# Designing a minibinder against haloacetate dehalogenase

The target is a haloacetate dehalogenase from the Terrabacteria group.

Target sequence: MSMFANFKNLVIQTSEVKINLLKGGKGYPMLLLHGYPQTGVMWHKIAEKLAENFTVIIPDLRGYGDSDKPSGTANHSNYSKRVMAADQIEVMSQLGYEEFYLVGHDRGGRVAHRLSLDYPHKVKKLPLLDIAPTYQMYTTTNQQFASAYYHWFF

Starting binder sequence: MSEVEIDKIKAKDQLKALKDIADDIKNEKKGKDIDKLADIVDDAIDKAEEALDKAVKGGKSVKQVSKIYQNFLIIIINGLFAMLDYDDDDDDDD

Computed backbone of the complex, before any changes:
């Protein structure tokens, strides 16, 4: 039995590519963008805990996993972070999710960052008032460290 | 026991499981900066527990308590993924 036994596999056709994804859990939607392959036990445990509180959408980015792998153009523009982020907006829209939380991990983190910049109204913002001490700790205590991980703070 | 108290207990059980995951990642990874990431995650978990206790004591509704927990959970999960991305041989400011 797969560690993702409580997730369903779906394929969504965007305007350009087919995107393979896992969908699991109940609650407010969350888009979890990750790098491929994701085989670590800890990664899967984290995803399952998220699904206890959210409807979690875990796509394979274009060019990865079971998603379409179109040939690259001469300047690789069809694999830009903007194009990859647009895929995910189309996927979420077809699933009926016009606003969602966004989590990025590994190579998916760069796409998540691009997505948050290009579609700021689609990515649900955290109310800082209830979590301000923790957020301030991240931004003030370790700015050197945060520059390596800036893509997961939206 | 009230519904909001039951939900708080469930959230605290989830936070304990997340702390165990953070500890397992810390034990698997080596380097001075993984300890700092783990401390940030542990602090976020502690702050979530304090916020849940305060919200329930302050008479917040189930919906309000759930929202507080979800906001902290997003921070904690991003921190856990940052720990997973940590590269042990990335020592650092050489």

All structures and binding outcomes here come from prediction, and none has been measured.

## 1. Aspartate 24 to glutamate

Asp24, in the binder's first helix, rests against the target's Met42. When it comes to lengthening it to glutamate, predicted binding gets better.

Glu24 keeps the Met42 contact and adds a salt bridge with the target's Lys45. The extra methylene probably brings the carboxylate within reach of the lysine. Although the binder loses contacts elsewhere, with the target's Leu126 and Tyr149, this variant becomes the baseline.

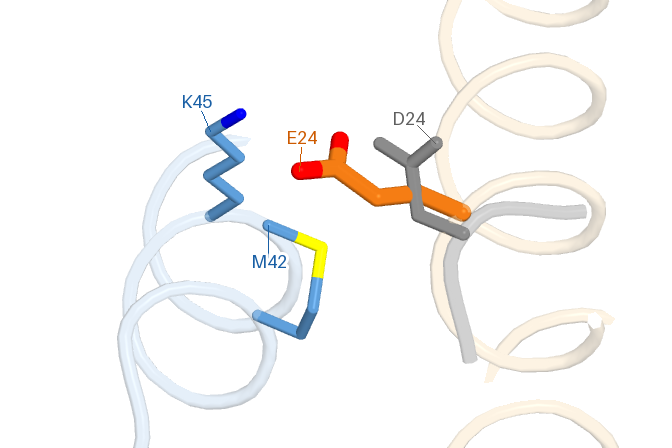
Aspartate 24 to glutamate beside Met42 and Lys45, with the old side chain in gray, the new one in orange and target residues in blue. Dashes in these pictures mark polar contacts in a single prediction; the discussion ignores those that don't recur across predictions.

## 2. Glutamine 14 to leucine

Gln14, also in the first helix, hydrogen bonds to the target's Glu52 and Asn53. With leucine here, predicted affinity declines sharply from the baseline.

Leu14 lies against the target's Lys49 and Asn53, and the binder changes position. A hydrocarbon side chain cannot replace the amide's hydrogen bonds, which likely explains the loss. Gln14 stays.

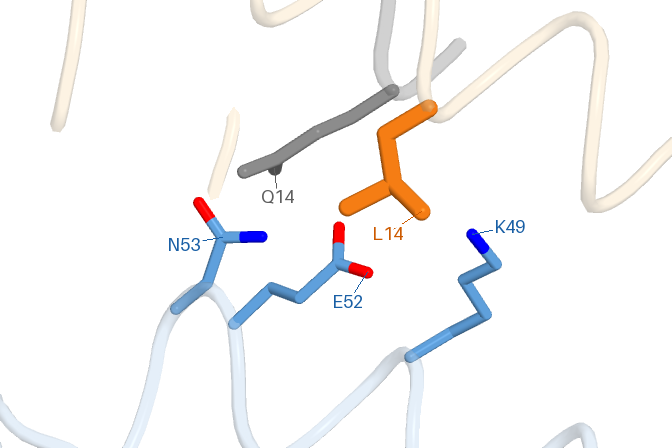
Glutamine 14 to leucine, with the target's Lys49, Glu52 and Asn53.

## 3. Phenylalanine 72 to leucine

Phe72, in the binder's third helix, contacts the target's Ile131. In the leucine variant, modelled recognition of the target is about equal to that of the baseline.

Leu72 touches both Ile131 and Leu129, so this hydrophobic patch seems not to require an aromatic ring. With no clear gain, the baseline keeps Phe72.

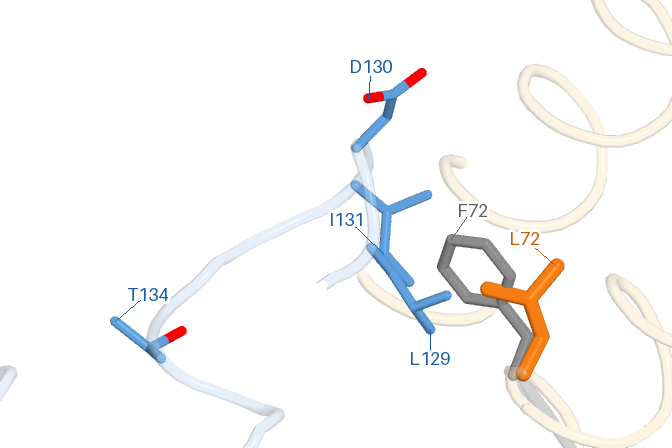
Phenylalanine 72 to leucine, with the target's Leu129, Asp130, Ile131 and Thr134.

## 4. Leucine 73 to alanine

The binder's neighboring Leu73 leans on the target's Asn53. With alanine in its place, the interface is expected to become weaker.

Ala73 makes no lasting contact with the target, and the binder settles differently. A methyl group probably offers too little nonpolar surface to do leucine's job. The mutation is dropped.

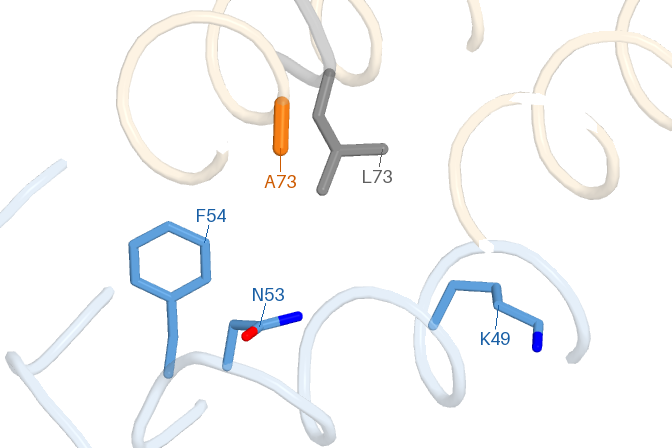
Leucine 73 to alanine, with the target's Lys49, Asn53 and Phe54.

## 5. Leucine 80 to tyrosine

Farther along the third helix, Leu80 meets the target's Ile46. The thing to know about tyrosine here is that it greatly weakens the predicted interaction.

The complex no longer has a reliable modelled arrangement, so there are no new contacts to interpret. A bulky ring with a polar hydroxyl may fit poorly in a space suited to leucine. Leu80 remains.

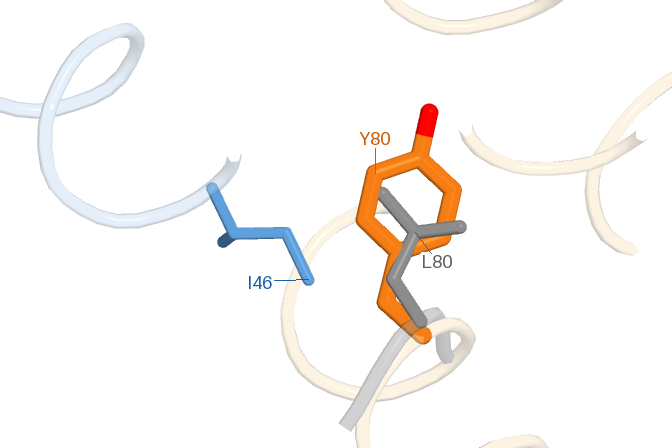
Leucine 80 to tyrosine, with the target's Ile46.

## 6. Glutamine 70 to asparagine

Gln70, in the third helix, hydrogen bonds to the backbone of the target's Asn53 and touches Phe54. The predicted verdict on the asparagine variant is an improved binder.

Asn70 keeps the Phe54 contact and now hydrogen bonds to the side chain of Asn53. Elsewhere, the binder's Ile75 gains contact with the target's Thr134, and the binder's Lys67 no longer sits near the target's like-charged Lys124. The shorter amide may seat this helix more comfortably. The variant, carrying Glu24 and Asn70, becomes the baseline.

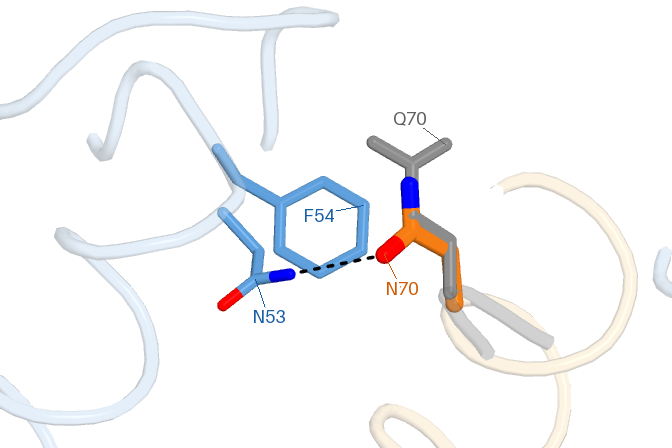
Glutamine 70 to asparagine, with the target's Asn53 and Phe54.

## 7. Aspartate 33 to methionine

Asp33, in the binder's second helix, has no consistent contact with the target. When it comes to methionine here, computed binding gets much worse.

Met33 reaches the target's Tyr138, Asn142 and Phe145, but the binder moves and loses contacts with Met30, Ile131 and Met137. The new hydrophobic contact may pull it out of a better overall fit. Asp33 is kept.

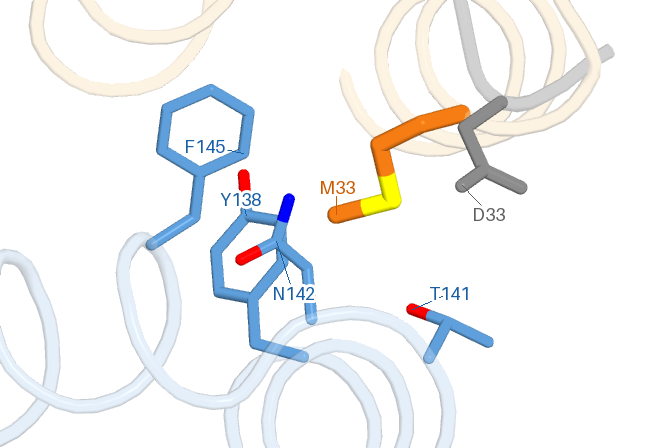
Aspartate 33 to methionine, with the old binder laid onto the new pose and the target's Tyr138, Thr141, Asn142 and Phe145.

## 8. Isoleucine 77 to alanine

Ile77, in the third helix, sits against the target's Ile46 and Leu50. With alanine, predicted affinity shows no real departure from the baseline.

Ala77 still touches Leu50 but not Ile46. Contacts with the target's Met30 and Thr134 also disappear, while the binder's Asn71 gains a hydrogen bond to the target's Tyr101. These changes may offset one another. The baseline retains Ile77.

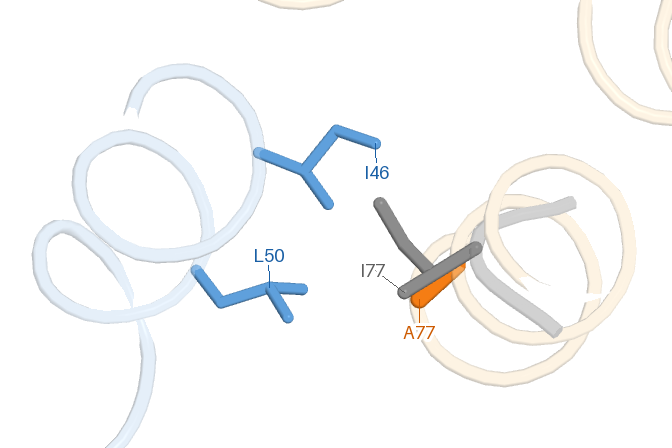
Isoleucine 77 to alanine, with the target's Ile46 and Leu50.

## 9. Leucine 73 to asparagine

In the current baseline, the binder's Leu73 contacts the target's Asn53 and Phe54. In the asparagine variant, predicted recognition is far poorer.

Asn73 only grazes the target's Lys49, Asn53 and Phe54, and the binder's Asn70 loses its hydrogen bond to Asn53. Asparagine is close to leucine in size but polar, whereas alanine is nonpolar but small. Together they suggest that this position needs both bulk and hydrophobicity. Leu73 stays.

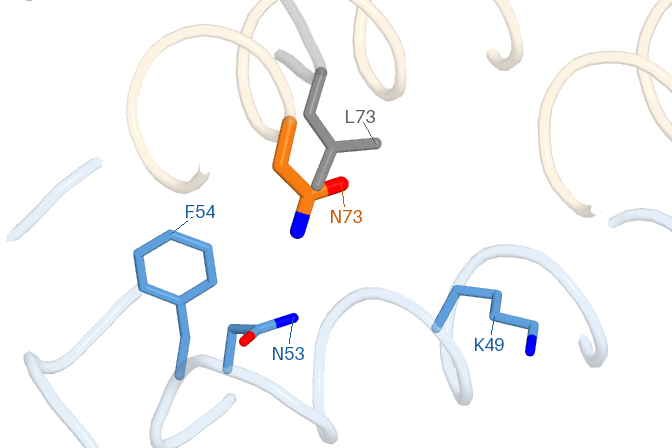
Leucine 73 to asparagine, with the target's Lys49, Asn53 and Phe54.

## 10. Isoleucine 74 to valine

Ile74, in the third helix, nestles among the target's Met30, Phe54, Tyr101 and Leu126. With valine, the modelled interface becomes much weaker.

Val74 loses Met30 while keeping the others. The binder shifts, also giving up the target's Ile131, Thr134 and Met137, though its Asn71 gains a hydrogen bond to Tyr101. Isoleucine's extra carbon probably helps fill this hydrophobic site and hold the helix in place. The baseline is unchanged.

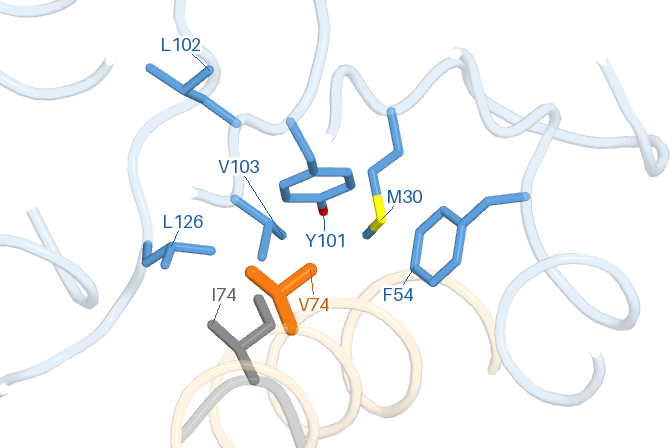
Isoleucine 74 to valine, with the target's Met30, Phe54, Tyr101, Leu102, Val103 and Leu126.

## 11. Isoleucine 45 to valine

The binder's Ile45 lies in the second helix and makes no regular contact with the target. Shortening it to valine greatly weakens the predicted interaction.

No trustworthy placement of the binder emerges, and interface contacts do not explain why. Ile45 might support the binder's own fold. It is retained.

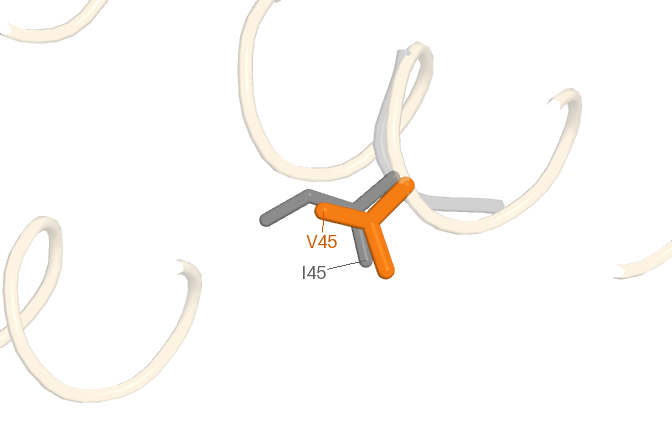
Isoleucine 45 to valine, with no target residue close enough to be drawn.

## 12. Leucine 84 to phenylalanine

Leu84, late in the third helix, fits against the target's Met42, Trp43, Ile46 and His105. The predicted verdict on the phenylalanine variant is a severely impaired binder.

The prediction cannot settle on a dependable complex. Phenylalanine is hydrophobic too, so the likely trouble is the size and rigidity of its ring in a closely surrounded site. Leu84 stays.

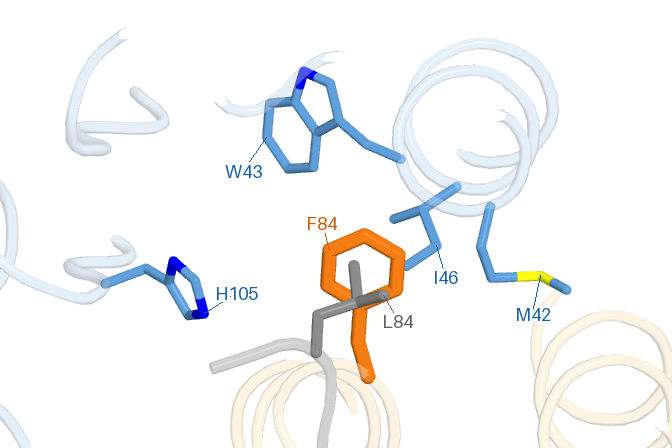
Leucine 84 to phenylalanine, with the target's Met42, Trp43, Ile46 and His105.

## 13. Glycine 79 to tyrosine

Gly79, in the third helix, just brushes the target's Tyr138 and Phe145. When it comes to tyrosine here, predicted binding gets worse.

Tyr79 contacts the target's Tyr135, and the binder is repositioned, losing its contact with Met137 and trading others near Ile131 and Thr134. Glycine's lack of a side chain may be what lets the helix lie close to the target. The mutation is discarded.

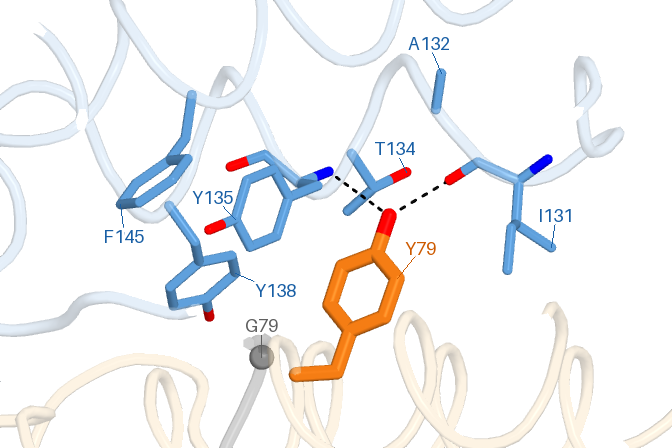
Glycine 79 to tyrosine, with the target's Ile131, Ala132, Thr134, Tyr135, Tyr138 and Phe145.

## 14. Aspartate 89 to alanine

Asp89 sits in the binder's acidic tail, with no persistent target contact. With alanine, computed affinity declines from the baseline.

Ala89 does not engage the target either. The mutation removes a negative charge, but the contacts leave the decline unexplained. Asp89 is kept.

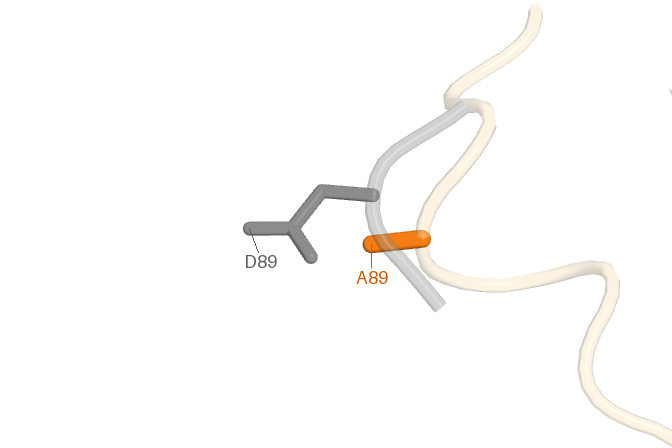
Aspartate 89 to alanine, with no target residue close enough to be drawn.

## 15. Glutamine 14 to valine

In the current baseline, the binder's Gln14 hydrogen bonds to the target's Glu52 and Asn53 and to the backbone of Lys49. In the valine variant, predicted recognition is far poorer.

Val14 merely rests against Lys49. Like leucine, it forfeits the hydrogen bonds, which suggests that the polar amide is what matters here. Gln14 remains.

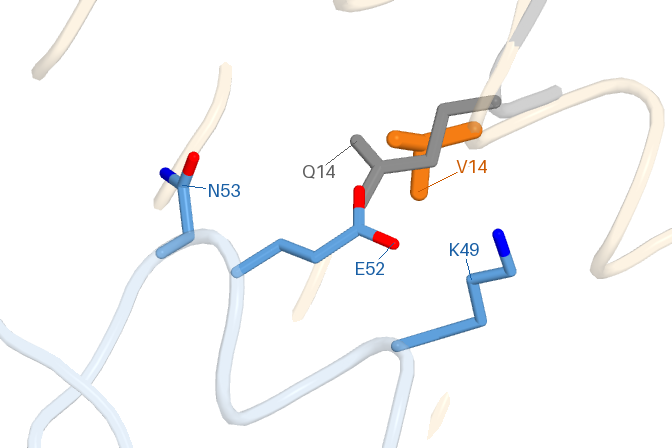
Glutamine 14 to valine, with the target's Lys49, Glu52 and Asn53.

## The final design and what the target wants

The best design is variant 6, combining aspartate 24 to glutamate with glutamine 70 to asparagine. Its interface is modelled with confidence, and it is predicted to bind far better than the starting design.

Final binder sequence: MSEVEIDKIKAKDQLKALKDIADEIKNEKKGKDIDKLADIVDDAIDKAEEALDKAVKGGKSVKQVSKIYNNFLIIIINGLFAMLDYDDDDDDDD

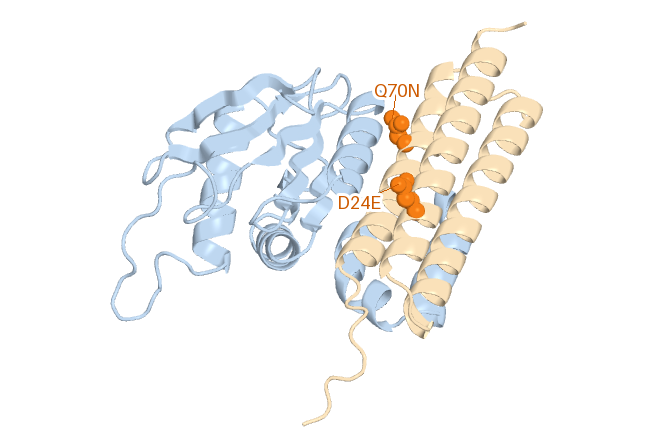
The final complex, with the target in pale blue, the binder in pale orange and side chains that differ from the start as orange spheres.

The predictions favor a closely fitted, largely hydrophobic third helix. The binder's Leu73 and Ile74 supply nonpolar bulk around the target's Phe54, while Leu80 and Leu84 suit the surface around Ile46. The binder's Ile75, Phe81 and Asp85 also engage the target, though none was varied. Position 72 tolerates leucine, and position 77 tolerates alanine.

Around this core, the predictions favor polar side chains of the right length: glutamine at 14 for the target's Glu52 and Asn53, glutamate at 24 for Lys45, and asparagine at 70 for Asn53.

They disfavor hydrophobic replacements at binder positions 14 and 33, shrinking 73 or 74, making 73 polar, and aromatic rings at 79, 80 or 84. They also favor keeping the binder's Ile45 and Asp89, even though neither has a stable contact with the target.